Biochemist: This site on a SirA family protein from Alphaproteobacteria mixes exposed hydrocarbon with charged side chains. How does a binder cover the greasy parts while satisfying polar groups that would otherwise face water?

The target sequence is: MQDSHDIVTTLDLTGLKCPLPVLKARRAVKAMADQGETGVIAVLADDPAAPLDFQHFCDTSGLALLRNDAEGGVFTLHIEVRADSLQGN

The starting design, a 92-residue minibinder, is: SNLSPEERLDRATFNLDLRMFLRTLKKLSSAEQVKLVLEFLEELHENFPKSMHKMQNERAMKIGFKVMKKRGASAKELAKAKAIGAKFKAKQ

Computed backbone of the complex, before any changes:
Amino acid sequence: MQDSHDIVTTLDLTGLKCPLPVLKARRAVKAMADQGETGVIAVLADDPAAPLDFQHFCDTSGLALLRNDAEGGVFTLHIEVRADSLQGN
Amino acid sequence: SNLSPEERLDRATFNLDLRMFLRTLKKLSSAEQVKLVLEFLEELHENFPKSMHKMQNERAMKIGFKVMKKRGASAKELAKAKAIGAKFKAKQ
């Protein structure tokens, strides 16, 4: 909601090929939303398909992708989670 | 059919994941394909545990076994995939 978003968890998903990073991130999003938590899940991934795969995941799931940066072949992605995340709205 | 909005989202999400899985398989060696199948089936079980996902999980299991057999998966690897399927059926 405000400008600062607390990172609740960081997932190091480097070494995994798509769609594994998104599937693991989806589990984390659902667990967090099921507990009524709001915040950010940070993801590290290095499959070149990951930025596009995560953008598609966030778009289809109604999630905000707050950060999508690359450095040294590693992507850093930030997914905003709200209590109503993954509800199909 | 008469799916709820949540069920439609889950079905769309599963179909996208399956499509990405199949695309990734085409880029891998046979050994890497067997490994990806096992990891993918494990993650599907964790992501879609409810009985409402029975058809999607059965489809993924069928595709996964076909790939593993075609690519010469060991008996241990086939048994691992079978165990994943059995866990899912027990929860349905």
């Amino acid at each position: 909601m405000q400008d600062s978003h607390d990172i609740v968890t960081t997932l190091d998903l480097t070494g995994l090929k798509c769609p594994l990073p998104v599937l693991k991130a989806r589990r984390a999003v659902k667990a967090m939303a099921d507990q009524g938590e709001t915040g950010v899940i940070a993801v590290l991934a290095d499959d070149p398909a990951a930025p596009l795969d995560f953008q598609h995941f966030c778009d289809t799931s109604g999630l905000a992708l707050l950060r999508n940066d690359a450095e040294g072949g590693v992507f850093t992605l930030h997914i905003e989670v709200r209590a109503d995340s993954l509800q199909g709205n | 059919s008469n799916l709820s909005p949540e069920e439609r989202l889950d079905r769309a999400t599963f179909n996208l994941d399956l499509r990405m899985f199949l695309r990734t398989l085409k880029k891998l060696s046979s050994a890497e394909q067997v490994k990806l199948v096992l990891e993918f089936l494990e993650e599907l079980h964790e992501n879609f545990p409810k009985s409402m996902h029975k058809m999607q999980n059965e489809r993924a299991m069928k595709i996964g076994f076909k790939v593993m057999k075609k690519r010469g998966a060991s008996a241990k690897e086939l048994a691992k995939a079978k165990a994943i399927g059995a866990k899912f059926k027990a929860k349905q």

Structural biologist: Every structure and outcome here is a computer model's prediction about the interface, with nothing measured. The binder presents two helices. Helix 1 runs across target P19, L23, D53 and H56, while helix 2 meets target L20, L23, K24 and R27. Each mutant is compared with the baseline, meaning the best design so far.

Biochemist: Would T24Y strengthen the binder's grip?

Structural biologist: No, the predicted grip is far weaker. In helix 1, T24 rests against target K17 and hydrogen-bonds to the backbone of target C18. Tyrosine probably cannot fit its ring there and preserve that bond, though the mutant has no reliable placement to inspect.

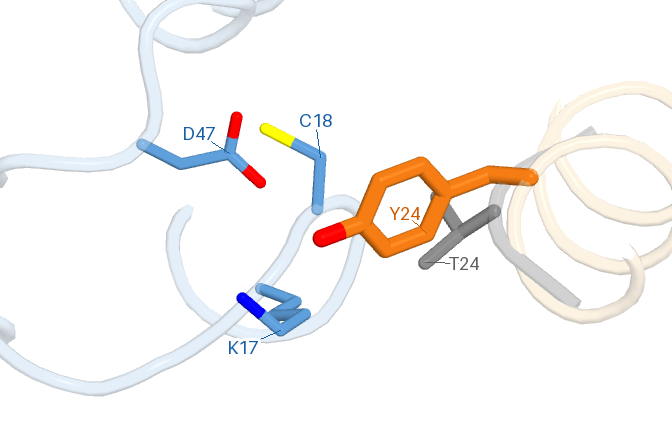
T24Y is overlaid on the baseline pose near target K17 and C18, with the old side chain gray, the new one orange and target residues blue. Throughout, dashed lines are the polar contacts of just the one model drawn; the discussion ignores those that don't recur across predictions.

Biochemist: What is the expected effect of T13I?

Structural biologist: It is expected to enhance binding greatly, and becomes the baseline. On helix 1, T13 only grazes target R26, whereas isoleucine packs against it. Binder L16 also gains contact with target F57, although binder T24 loses target K17. Replacing a hydroxyl with hydrocarbon plausibly suits the arginine's nonpolar stem.

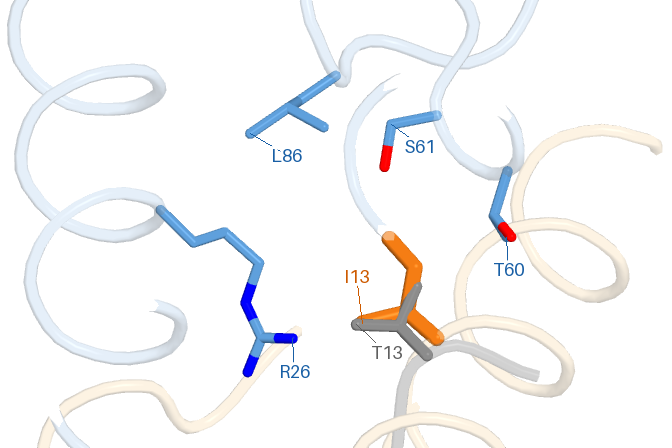
T13I is shown with target R26, T60, S61 and L86.

Biochemist: Does I13K with N47Q give better affinity than that baseline?

Structural biologist: No, much poorer predicted affinity. Binder K13 hardly reaches target R26 and may be repelled by it. On helix 2, Q47 keeps the hydrogen bonds to target R26 and the L23 backbone but loses packing against target R27. Either swap could be responsible.

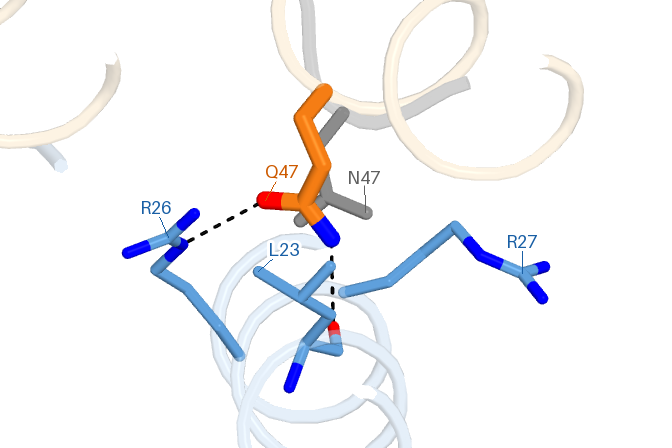
N47Q is shown with target L23, R26 and R27.

Biochemist: Is T24I worth pursuing?

Structural biologist: No, it is predicted to bind far worse, with no dependable bound arrangement. Isoleucine is branched like threonine but lacks the hydroxyl to bond with the target's C18 backbone. Together with the tyrosine result, this suggests the position needs a small polar side chain.

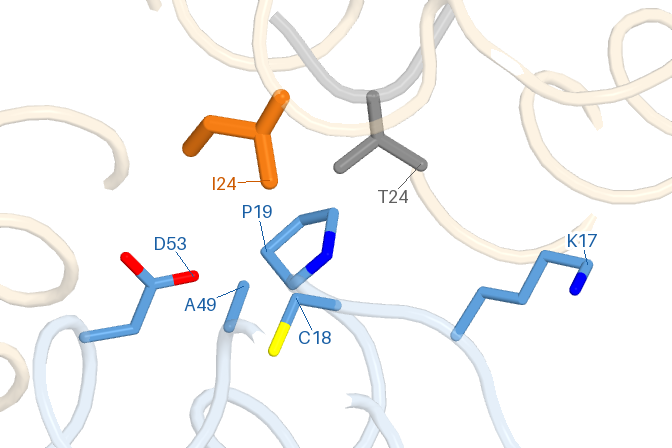
T24I is overlaid on the baseline pose near target K17, C18 and P19.

Biochemist: What's the verdict on E39W?

Structural biologist: Unfavourable, with much weaker computed binding. E39, on helix 2, lies against target L20. Tryptophan might seem a natural partner for leucine, but its rigid rings may be too bulky here. The model cannot place this mutant with confidence, so that remains a guess.

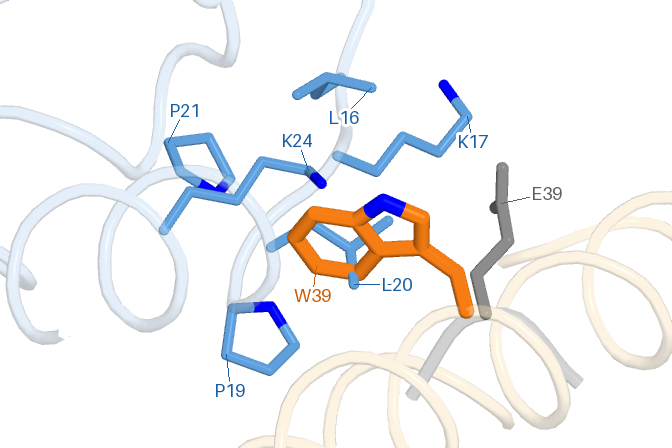
E39W is overlaid on the baseline pose near target P19, L20 and K24.

Biochemist: Is the P5N mutant a stronger binder?

Structural biologist: No, it is predicted to bind about as well, so proline stays. Near the start of helix 1, P5 just brushes target N89, and asparagine brushes target G88 and N89. Such glancing contacts probably contribute little.

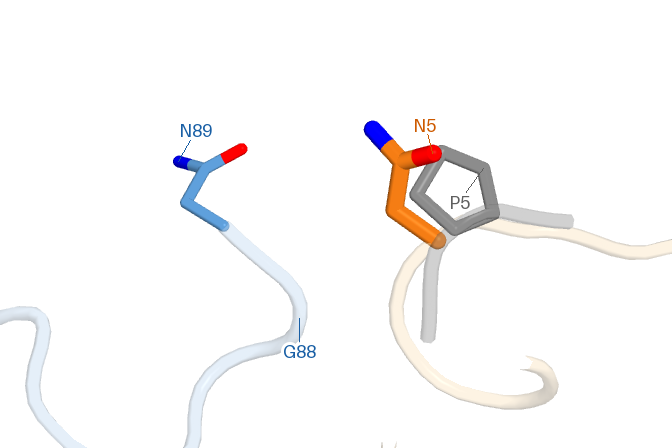
P5N is shown with target G88 and N89.

Biochemist: Would E43Y tighten the hold on the target?

Structural biologist: No, it greatly loosens the modelled hold. From helix 2, E43 packs against target L23 and K24 and forms salt bridges with target K24 and R27. Tyrosine removes the negative charge, a likely cost, though the mutant's position on the target is uncertain.

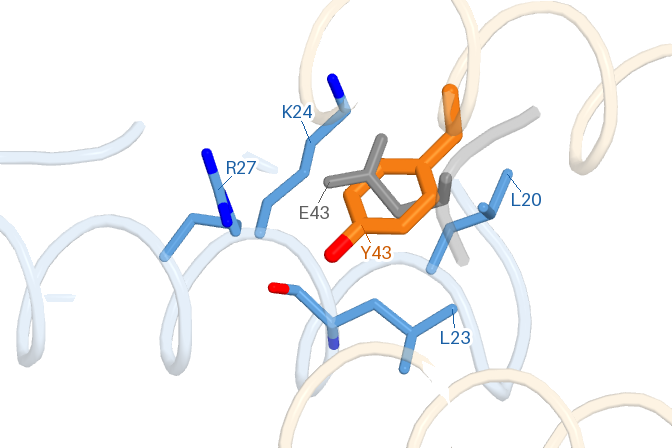
E43Y is shown with target L20, L23, K24 and R27.

Biochemist: Briefly, what should R23K do to binding?

Structural biologist: It is expected to diminish binding sharply. R23, on helix 1, forms a salt bridge with target D53, while lysine finds no lasting partner. Binder L16 also loses target F57, and binder M20 trades target V22 for C18. Positive charge alone seems insufficient, so arginine's reach and broad hydrogen-bonding head may matter.

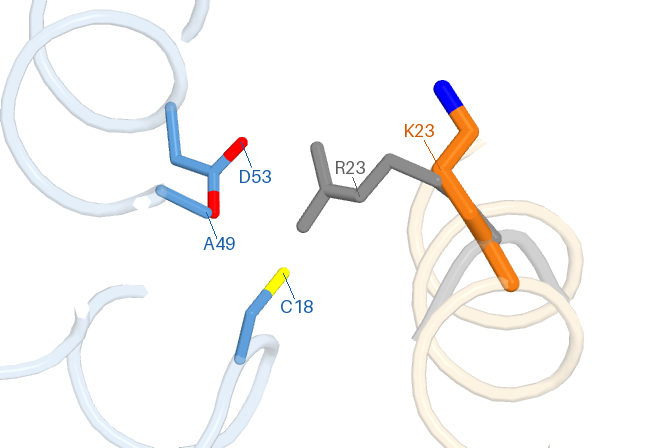
R23K is shown with target C18, A49 and D53.

Biochemist: Does D17L improve on the baseline's affinity?

Structural biologist: Yes, predicted affinity is better, and L17 joins I13 in the baseline. On helix 1, D17 touches target L23 and pairs with target R26. Leucine gives up that salt bridge but packs against both target V22 and L23, and covering this greasy patch is apparently worth more. Binder M20 loses target V22, but binder P5 now meets target G88, and binder E6 gains a salt bridge to target K30 and a backbone hydrogen bond with target Q87.

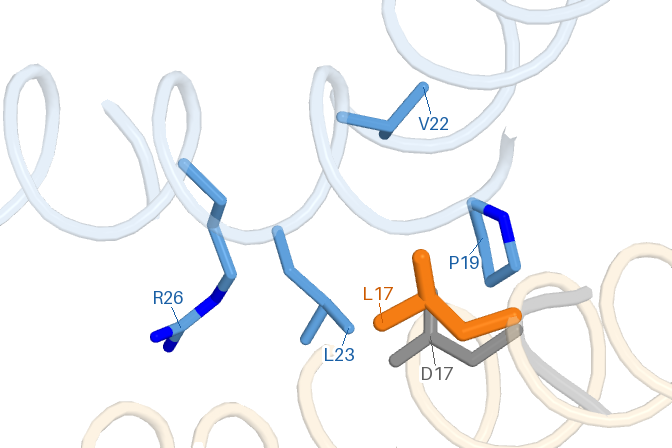
D17L is shown with target P19, V22, L23 and R26.

Biochemist: Is D10N worth taking further?

Structural biologist: Not for binding, which is essentially unchanged in the prediction, so D10 stays. Its salt bridge from helix 1 to target R26 becomes a hydrogen bond with asparagine. A neutral polar partner seems to serve about equally well.

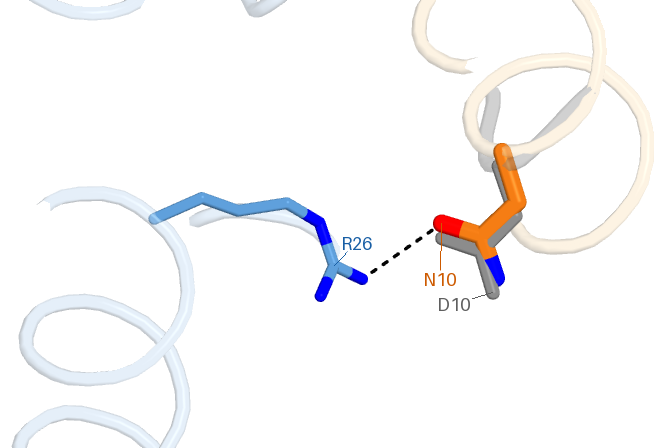
D10N is shown with target R26.

Biochemist: What's the verdict on L9I with N47D?

Structural biologist: Unfavourable, with weaker predicted binding. On helix 1, L9 touches target T60, L86 and G88, and isoleucine loses T60. Binder N47 hydrogen-bonds to target R26 and the backbone of target L23 and R27. Aspartate exchanges that network for a salt bridge to R27, perhaps because its side chain cannot donate hydrogen bonds. The swaps' effects cannot be separated.

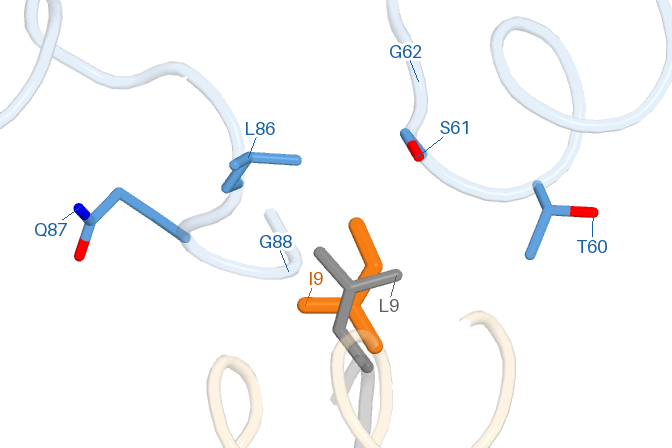
L9I is shown with target T60, L86 and G88.

Biochemist: Does E43Y combined with F48E make a stronger binder?

Structural biologist: No, a weaker one in the model. Binder Y43 lies against target L20, L23 and K24 without glutamate's salt bridges. In the loop after helix 2, F48 rests on target R26, while E48 pairs with its charge and touches target R27. Binder N47 also loses its hydrogen bonds to target R26. The new salt bridge apparently cannot offset the combined losses.

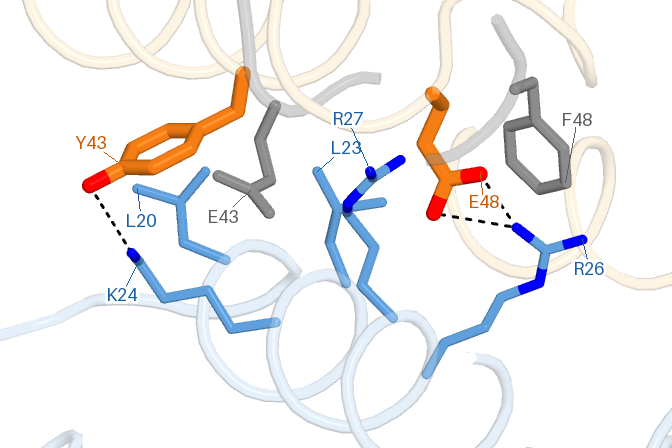
E43Y and F48E are shown with target L20, L23, K24, R26 and R27.

Biochemist: Would P5Y with N47I strengthen the grip?

Structural biologist: No, the computed grip weakens. Binder position 5 moves from target G88 to Q87, and binder E6 loses its backbone bond to that glutamine. Binder I47 contacts target L23 and R26 but makes none of asparagine's hydrogen bonds. Both regions change, so this mutant alone cannot assign the cost.

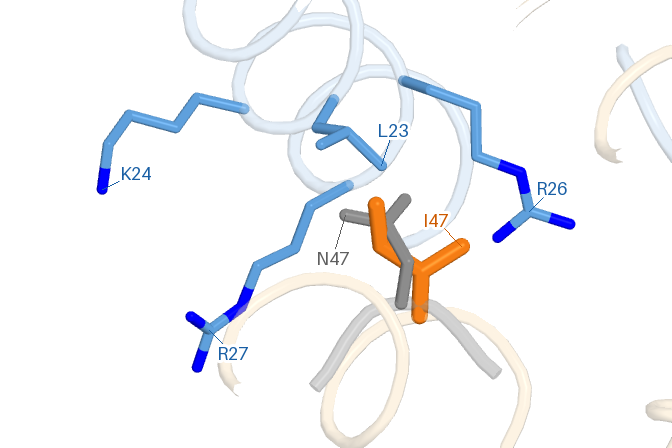
N47I is shown with target L23, K24, R26 and R27.

Biochemist: What is the expected effect of N47I alone?

Structural biologist: It is expected to diminish binding. Isoleucine again replaces the hydrogen bonds with packing against target L23 and R26, and binder F48 loses its contact with that arginine. This swap is costly without P5Y, probably because hydrocarbon leaves the target's backbone groups unsatisfied.

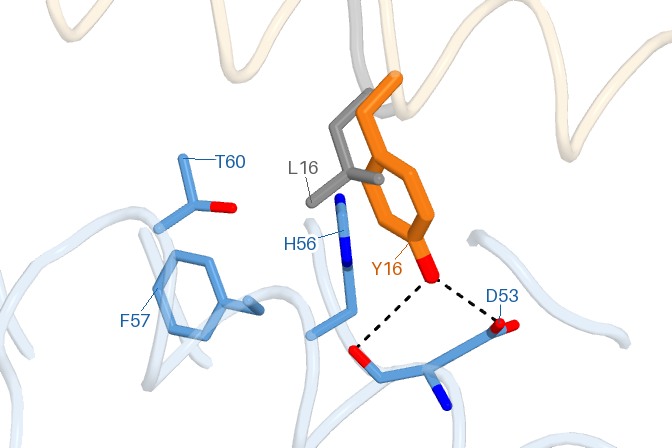
The single swap N47I is shown with target L23, K24, R26 and R27.

Biochemist: And does L16Y give better affinity than the baseline?

Structural biologist: No, about equal predicted affinity.

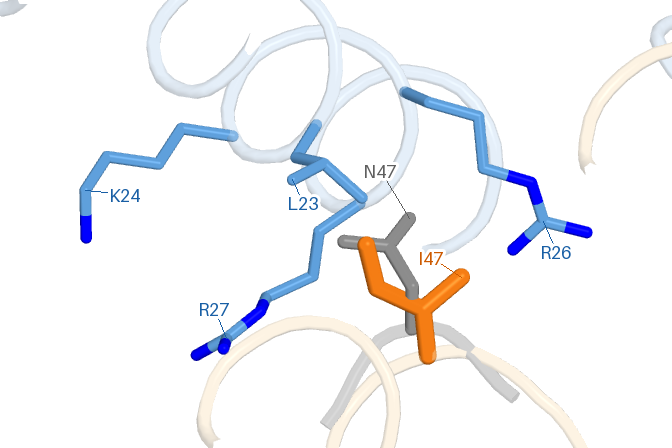
N47I is shown here with target L23, K24, R26 and R27, whereas the preceding close-up, correcting its caption, shows L16Y with target D53, H56, F57 and T60.

Biochemist: Where does L16Y fall in the series, and what changes at its interface?

Structural biologist: It belongs just before N47I alone, against the same baseline. On helix 1, L16 packs against target H56 and F57. Tyrosine keeps H56, leaves F57 and hydrogen-bonds to target D53, while binder R23 loses its salt bridge to that aspartate. Gain and loss may cancel, and leucine stays.

Biochemist: Is E46W with N47E worth pursuing?

Structural biologist: No, it is predicted to bind worse. On helix 2, E46 leans on target R27, which tryptophan scarcely reaches. Binder E47 forms salt bridges with target R26 and R27 but loses the bonds to the target's backbone. That fits a preference for asparagine, though neither swap is isolated.

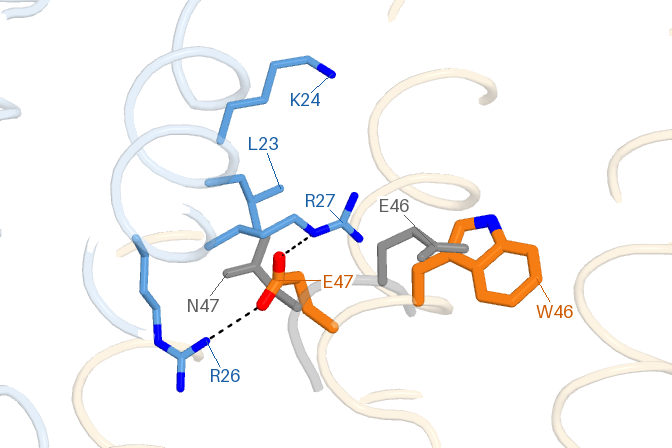
N47E and E46W are shown with target L23, K24, R26 and R27.

Biochemist: What's the verdict on L36P?

Structural biologist: Unfavourable, as modelled binding weakens. Binder L36 covers target L20, and proline loses that contact, although binder E43 picks it up. Proline also lacks a backbone amide hydrogen and may disturb helix 2.

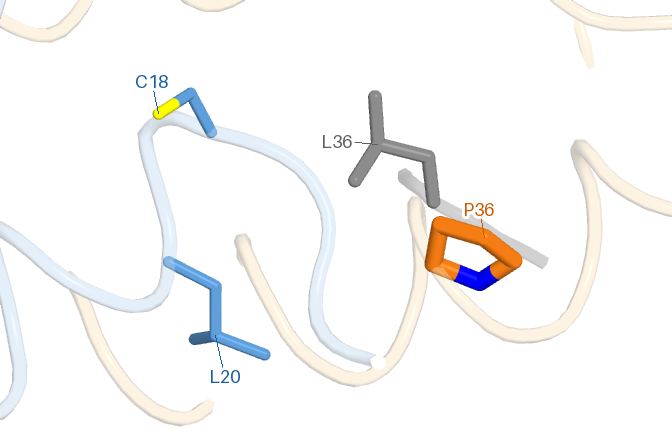
L36P is shown with target C18 and L20.

Biochemist: Is the mutant with L22K and E46K a stronger binder?

Structural biologist: Yes, it is predicted to be stronger, and both swaps enter the baseline. Position 22, on helix 1, makes no persistent target contact before or after. Binder K46 still packs against target R27, now bringing like charges together. These contacts don't explain the gain, and neither swap can be credited alone.

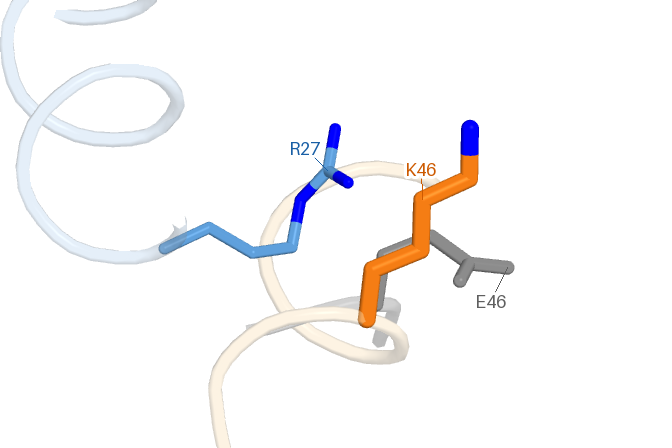
E46K is shown with target R27.

Biochemist: Which design comes out best overall?

Structural biologist: The one carrying T13I, D17L, L22K and E46K. It is predicted to bind far better than the start, with a confidently modelled interface.

Its sequence is: SNLSPEERLDRAIFNLLLRMFKRTLKKLSSAEQVKLVLEFLEELHKNFPKSMHKMQNERAMKIGFKVMKKRGASAKELAKAKAIGAKFKAKQ

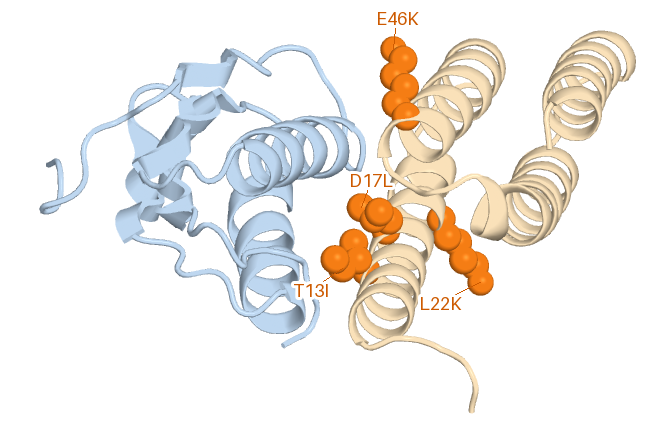
The final complex has the target in pale blue and the binder in pale orange, with side chains that differ from the start as orange spheres.

Biochemist: So what does this target want from a binder?

Structural biologist: The predictions favour hydrocarbon at binder positions 13 and 17, with isoleucine against target R26 and F57, and leucine against target V22 and L23. Binder M20, F21 and F40 cover target P19, though no swap probes them, and binder L36 covers target L20.

Around that patch they favour specific polar partners: binder T24 for the target's C18 backbone, binder R23 for target D53, binder E43 for target K24 and R27, and binder N47 for target R26 and the nearby backbone. Binder positions 5 and 10 tolerate asparagine, and 16 tolerates tyrosine.

On the binder, they argue against larger side chains at 24, tryptophan at 39, tyrosine at 43, proline at 36, lysine at 23 and isoleucine at 47. An added salt bridge is no guarantee of better predicted binding, particularly when existing hydrogen bonds or packing are lost along with it.